How can an antibody grip a surface where aromatic rings and aliphatic side chains lie among charged groups and exposed backbone? Covering the oily parts is favorable, but each polar group taken out of water needs a new partner. That is the problem posed by this site on Rpo5, a subunit of archaeal DNA-directed RNA polymerase.

Target sequence: MAKQKSVIKEHILLPEHVKLTDKEKEAVLKHYGIAQRQLPKIFKNDAAIAELDAKPGDIIKIIRNSPTAGQTIFYRGVTDV

Starting antibody Fv: VH: QVQLQESGPGLVAPSQSLSITCTVSGFSLTDYVVNWVRQPPGKGLEWLGMIPVDGETDYNSALKSRLSISKDNSKSQVFLKMNSLHTDDTARYYCARLGFLFLAYWGQGTTLTVSS VL: DIVLTQSPASLSASVGETVTITCRASGNIDGYLAWYQQKQGKSPQLLVYYANQLADGVPSRFSGSGSGTQYSLKINSLQPDDFGSYYCQHGNLDQATFGGGTKLEIK

None of these binders has been made or assayed, so structures and outcomes alike are computed. Binder residues carry H: (heavy chain) or L: (light chain), and target residues have no prefix. Numbering runs sequentially along each chain, following no antibody scheme. Each mutant is built on, and compared with, the best design so far, called the incumbent.

Is predicted binding to the target diminished in the H:L101M mutant?

Result: No, it is essentially undiminished. In CDR-H3, H:Leu101 rests against Ile34 and Leu39, while methionine keeps only Leu39. One flexible hydrophobic side chain seems to stand in for another, and the starting design remains the incumbent.

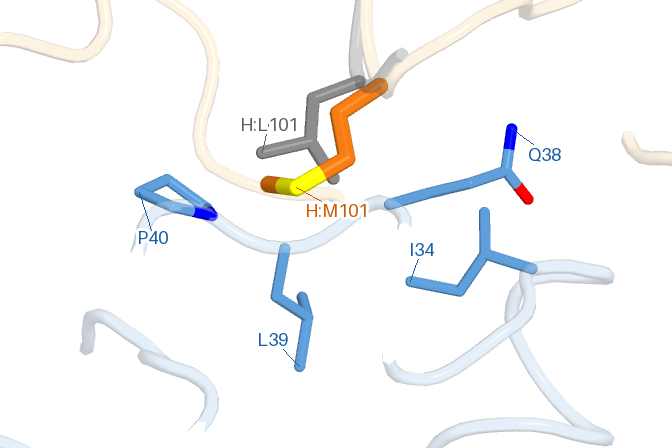
H:L101M near Ile34, Gln38, Leu39 and Pro40, with the old side chain gray, the new one orange and target residues blue. In every panel, a dashed line is a polar contact in that particular model; the description keeps to bonds found in a majority of the models.

Does L:D30E sacrifice computed binding strength?

Result: No, predicted strength improves. In CDR-L1, L:Asp30 forms a salt bridge with Arg64, leans on Phe74 and has a backbone hydrogen bond to Arg76. Glutamate keeps these and adds a salt bridge to Arg76, probably because its extra methylene brings both arginines within reach. The light chain's N-terminus also gains contacts with Ala69 and Thr72. This mutant becomes the incumbent.

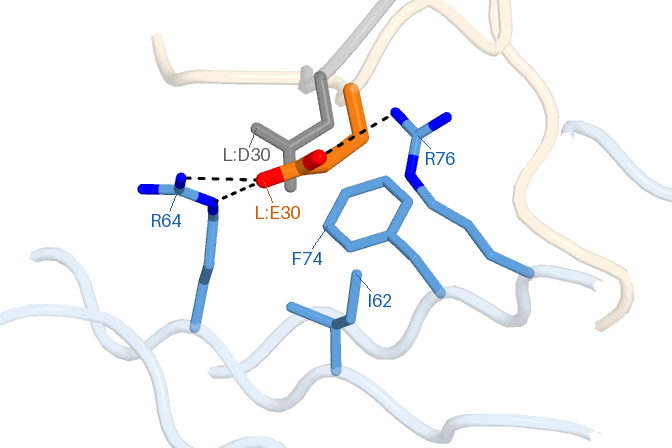
L:D30E among Ile62, Arg64, Phe74 and Arg76.

Would you expect H:L101D, L:I29S and L:L93R together to loosen the binder's hold?

Result: Yes, the modelled hold loosens greatly, and no reliable binding arrangement emerges. In the incumbent, H:Leu101 meets Ile34, L:Ile29 grazes Phe74, and L:Leu93 of CDR-L3 lies against Tyr32 and Tyr75. Putting charged or polar groups against these surfaces probably costs hydration without compensation, though the blame cannot be divided. The mutant is discarded.

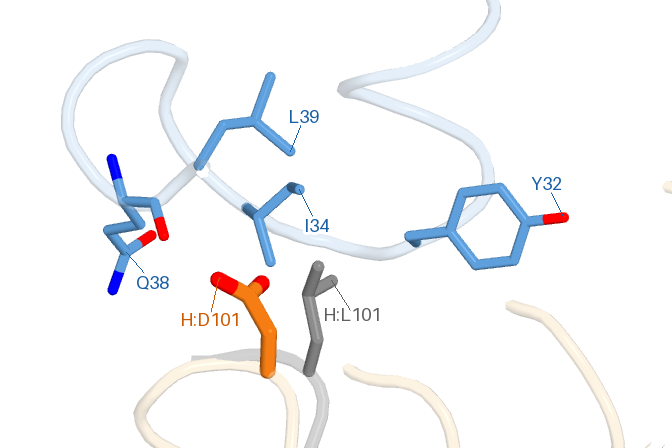
H:L101D, laid onto the incumbent's pose, near Tyr32, Ile34 and Leu39.

Is modelled binding diminished in the mutant carrying H:V53T and L:E30D?

Result: Yes, it is diminished. In CDR-H2, threonine trades valine's nonpolar contact with Lys30 for hydrogen bonds to the backbone of Lys30 and His31. Meanwhile, the shorter L:Asp30 loses the Arg76 salt bridge. Since this reverses an earlier gain, it is the likelier cause. The incumbent stands.

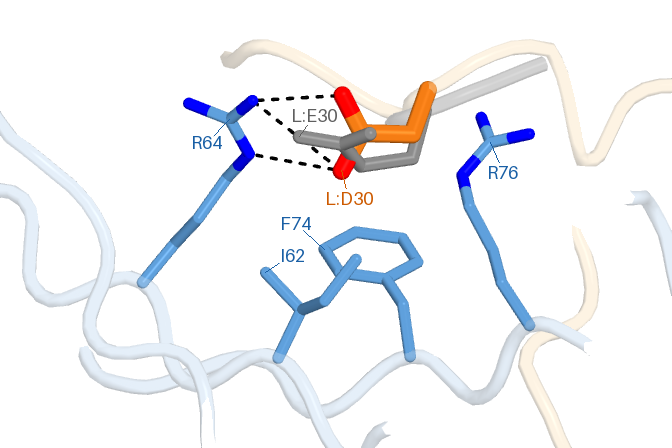
L:E30D beside Arg64, Phe74 and Arg76.

Does pairing H:V53T with L:G31D sacrifice predicted strength?

Result: No, predicted strength improves. H:Thr53 again hydrogen-bonds to the backbone of Lys30 and His31. L:Gly31 has no lasting target contact, whereas aspartate there forms a salt bridge with Arg76. Another acid beside the arginines plausibly helps, but neither mutation is tested alone. Both are carried forward.

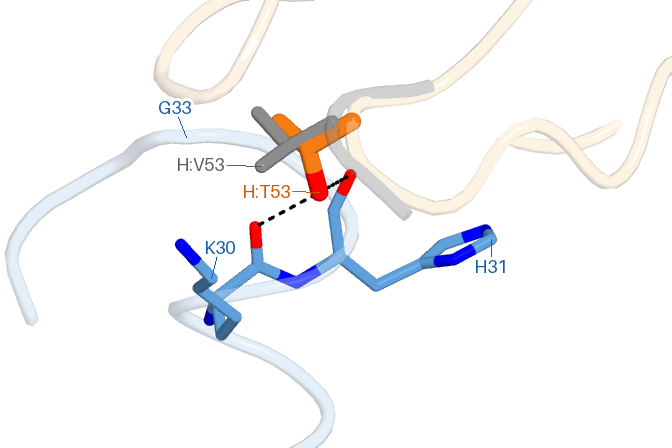
H:V53T beside Lys30, His31 and Gly33.

Would you expect H:D54E with L:L93Y to loosen the hold on the target?

Result: Yes, the computed hold loosens. H:Asp54 sits against His31 and hydrogen-bonds to it, but the longer glutamate lies against Lys30, leaving a backbone hydrogen bond to His31. L:Tyr93 touches Tyr32 and Tyr75 as leucine does and adds a backbone hydrogen bond to Tyr32. Either a poorer fit at His31 or the ring's bulk could be responsible. Neither mutation is kept.

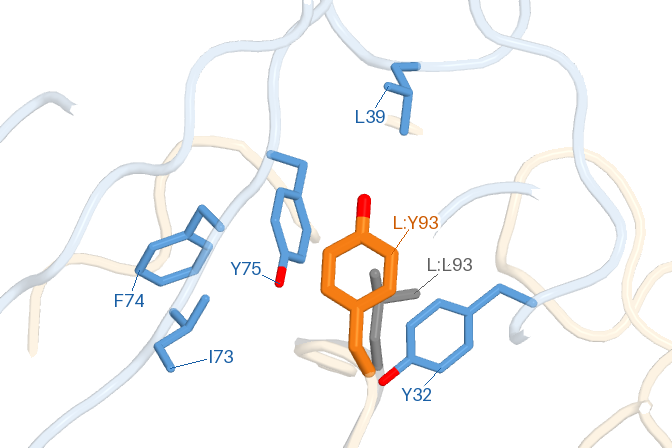
L:L93Y among Tyr32, Ile73 and Tyr75.

Is expected binding diminished in the mutant combining H:P52L and L:D31G?

Result: Yes, it is diminished. Leucine extends proline's contact with His31 to Tyr32, but neighboring H:Asp54 no longer nestles against His31. Glycine gives up the Arg76 salt bridge. The lost charge pair, a less rigid CDR-H2, or both may explain the decline, and the incumbent stays.

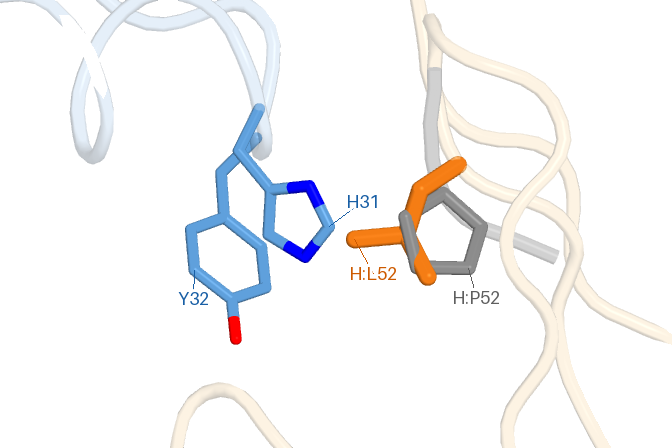
H:P52L next to His31 and Tyr32.

Do H:L98N, H:F100Y and H:L101M, all in CDR-H3, sacrifice modelled strength?

Result: No, modelled strength improves. H:Leu98 only brushes Tyr32, whereas asparagine hydrogen-bonds to its backbone. Tyrosine keeps phenylalanine's contact with Gln38, and H:Met101 reaches Tyr32 as well as Ile34. Methionine alone makes little difference in the starting design, so the gain may come from its companions or from the combination. All three enter the incumbent.

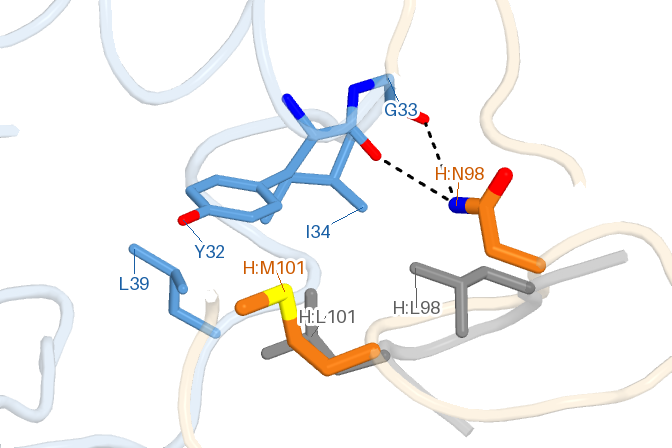
H:L101M and H:L98N near Tyr32, Gly33, Ile34 and Leu39.

Would you expect H:P52L, H:Y100K and L:Y50F to loosen the binder's grip?

Result: Yes, the predicted grip loosens sharply. Lysine scarcely reaches Gln38, where the ring of H:Tyr100 rests. In CDR-L2, L:Phe50 still covers Leu39 and Pro40 but lacks the hydroxyl that bonds to the Gln38 backbone. H:Leu52 again reaches Tyr32, while H:Asn98 loses its hydrogen bond there and H:Met101 its contact. Disruption around Gln38 and Tyr32 seems to outweigh gains elsewhere, and the mutant is dropped.

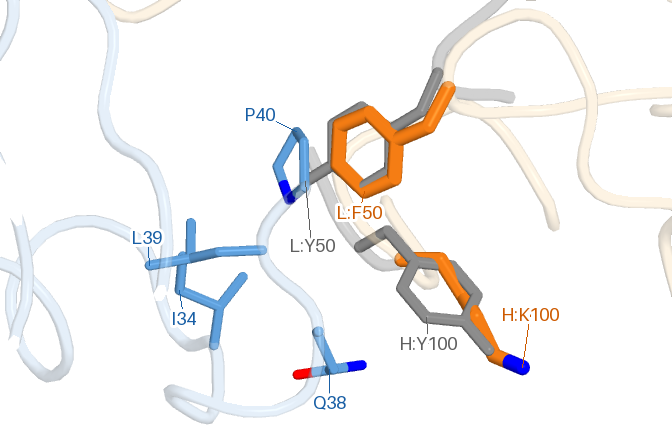
L:Y50F and H:Y100K around Gln38, Leu39 and Pro40.

Is computed binding diminished in the mutant with H:N98D and L:Y50D?

Result: Yes, it is greatly diminished, and the binder cannot be placed with confidence. The incumbent uses these positions to hydrogen-bond to the backbone of Tyr32 and Gln38. Charged aspartate cannot donate a hydrogen bond to a carbonyl, nor replace a ring over Leu39 and Pro40, which may explain the loss. The incumbent is retained.

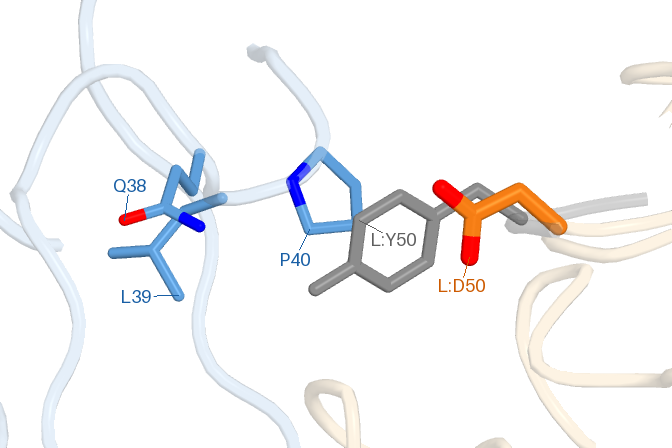
L:Y50D beside Gln38, Leu39 and Pro40.

Does combining H:N98S with L:D31S sacrifice predicted strength?

Result: Yes, predicted strength is sacrificed. H:Ser98 appears too short to keep asparagine's bond to the Tyr32 backbone, and neutral L:Ser31 loses the Arg76 salt bridge. Packing elsewhere against Tyr32, Leu39 and Phe74 also thins. Polarity without the matching reach or charge seems insufficient, and neither serine is adopted.

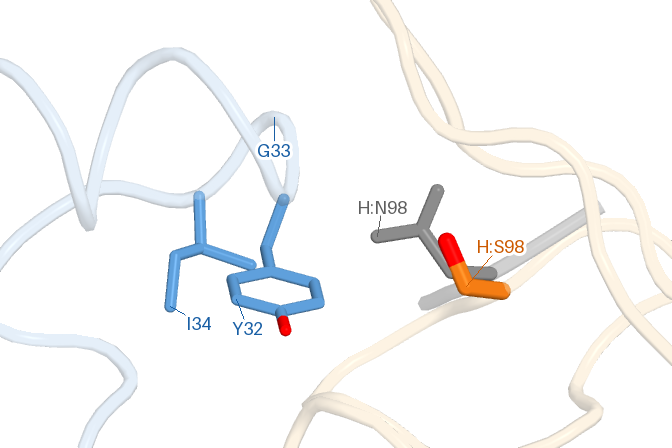
H:N98S near Tyr32, Gly33 and Ile34.

Would you expect H:T53A, L:I29W and L:D31K to loosen the hold?

Result: Yes, the modelled hold loosens. Alanine loses threonine's hydrogen bonds at Lys30 and His31. Tryptophan lies on Thr72 instead of isoleucine's partner Phe74, and framework residue L:Ile2 loses Ala69 and Thr72. Lysine replaces the salt bridge with a like charge near Arg76. Any of these could contribute, and despite new hydrogen bonds from CDR-L3, the incumbent stands.

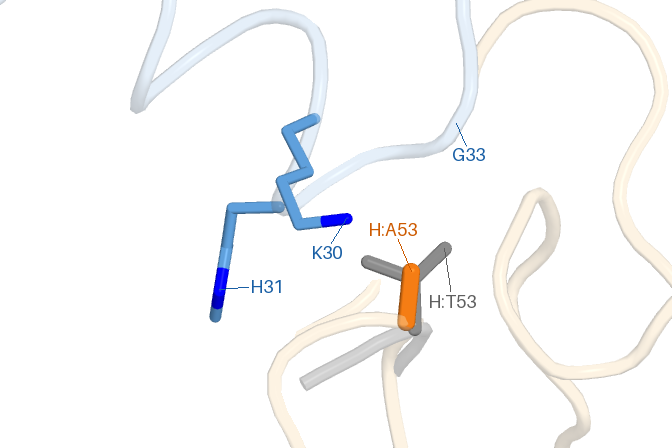
H:T53A beside Lys30, His31 and Gly33.

Is predicted binding diminished in the H:D58H mutant?

Result: No, it is about the same. H:Asp58 in CDR-H2 has no persistent target contact, and histidine merely skims His31. The position seems too peripheral for this exchange to matter, so the incumbent keeps aspartate.

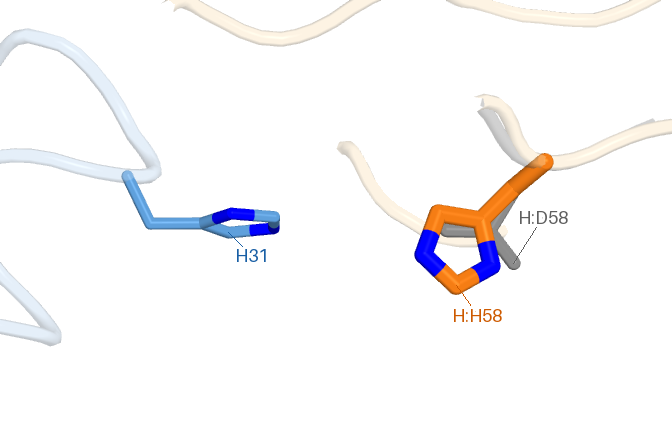
H:D58H near His31.

Do L:L93A and L:D94A sacrifice computed strength?

Result: No, computed strength is roughly preserved. L:Ala93 loses Tyr75 but still touches Tyr32 and Ile73 and keeps the backbone hydrogen bond to Tyr32. L:Ala94 gives up aspartate's hydrogen bond to Tyr32, and H:Thr53 loses its backbone bond with His31. The contacts alone do not explain this tolerance, which suggests that the two side chains add little on balance. The incumbent is unchanged.

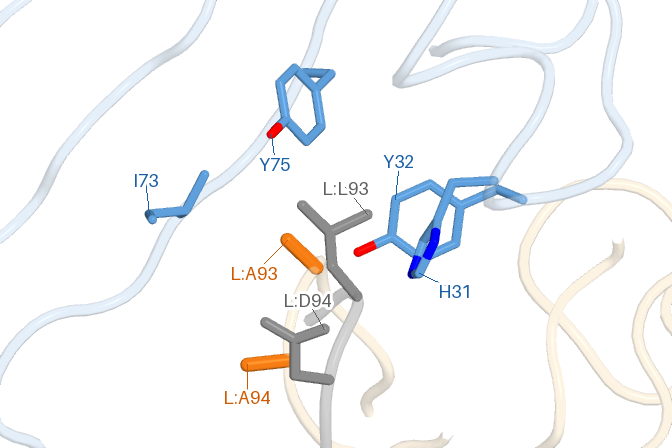
L:L93A and L:D94A near His31, Tyr32, Ile73 and Tyr75.

Would you expect L:I29V to loosen the hold on the target?

Result: No, the predicted hold is about the same. Isoleucine lies against Phe74, which the smaller valine hardly reaches. That contact appears dispensable, perhaps because other light-chain residues also cover the ring. The incumbent keeps isoleucine.

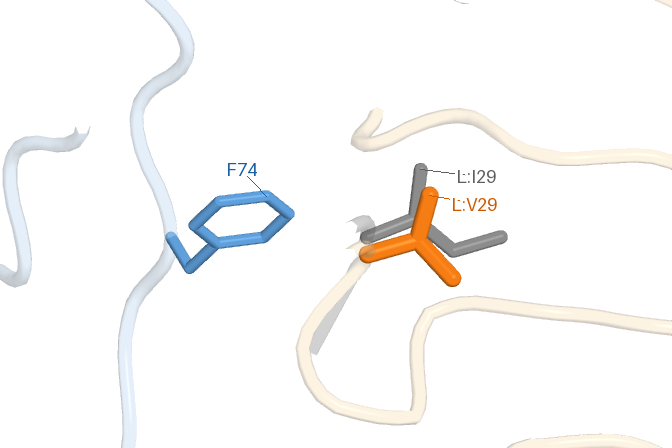
L:I29V beside Phe74.

Is modelled binding diminished in the mutant carrying H:D31L, H:Y32D and H:Y100E?

Result: Yes, it is severely diminished, and the binder docks differently. In the incumbent, CDR-H1 residues H:Asp31 and H:Tyr32 only graze Gly33, while H:Tyr100 rests on Gln38. Now H:Leu31 meets Lys41, Ile42 and Phe43, H:Asp32 pairs with Arg76, and H:Glu100 lies against Phe74. These contacts belong to another arrangement, so they cannot be read as additions to the old interface. The mutant is discarded.

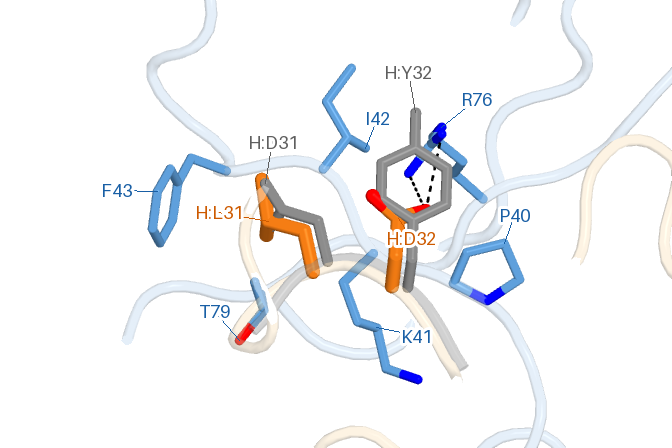
H:D31L and H:Y32D near Lys41, Ile42, Phe43 and Arg76, with the incumbent laid onto the mutant's pose.

The best design overall therefore carries H:V53T, H:L98N, H:F100Y, H:L101M, L:D30E and L:G31D. It is predicted to bind far better than the starting design, with moderate confidence in the modelled interface.

Final design: VH: QVQLQESGPGLVAPSQSLSITCTVSGFSLTDYVVNWVRQPPGKGLEWLGMIPTDGETDYNSALKSRLSISKDNSKSQVFLKMNSLHTDDTARYYCARNGYMFLAYWGQGTTLTVSS VL: DIVLTQSPASLSASVGETVTITCRASGNIEDYLAWYQQKQGKSPQLLVYYANQLADGVPSRFSGSGSGTQYSLKINSLQPDDFGSYYCQHGNLDQATFGGGTKLEIK

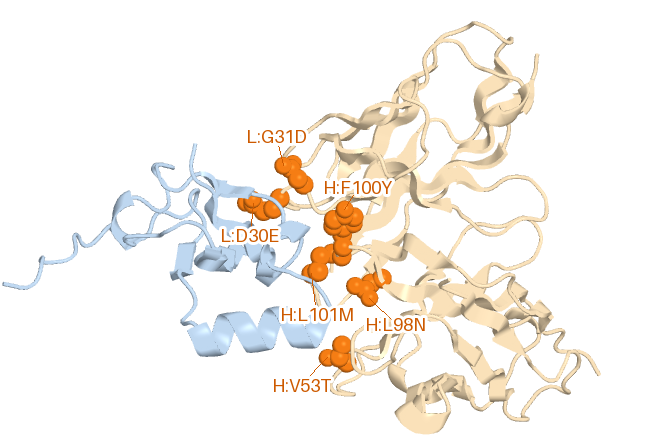
The whole final complex, with the target pale blue, the binder pale orange and side chains that differ from the start as orange spheres.

What does this target want from a binder? The predictions favor acids in CDR-L1 facing Arg64 and Arg76. L:Glu30, long enough to pair with both, is the only gain traced to a single mutation. L:Asp31 also looks useful, since every mutant that removes it fares worse, though always alongside other mutations.

Along the stretch from Lys30 to Pro40, the predictions favor neutral hydrogen-bond donors that reach the target's backbone, namely H:Thr53, H:Asn98 and L:Tyr50. They also favor a ring such as H:Tyr100 against Gln38, a hydrophobic side chain such as H:Met101 against Ile34, and retaining H:Pro52 and H:Asp54 beside His31. These preferences are inferred mostly from combined mutations. L:Tyr32 covers Pro40 and Phe74 in both the starting and final designs, but its importance is untested.

There is room for histidine in place of H:Asp58, valine in place of L:Ile29, and alanines in place of L:Leu93 and L:Asp94. The predictions argue against shortening or removing the acids that face the arginines, and most strongly against combinations that put charge where an aromatic or aliphatic side chain meets the target, a feature of every large loss.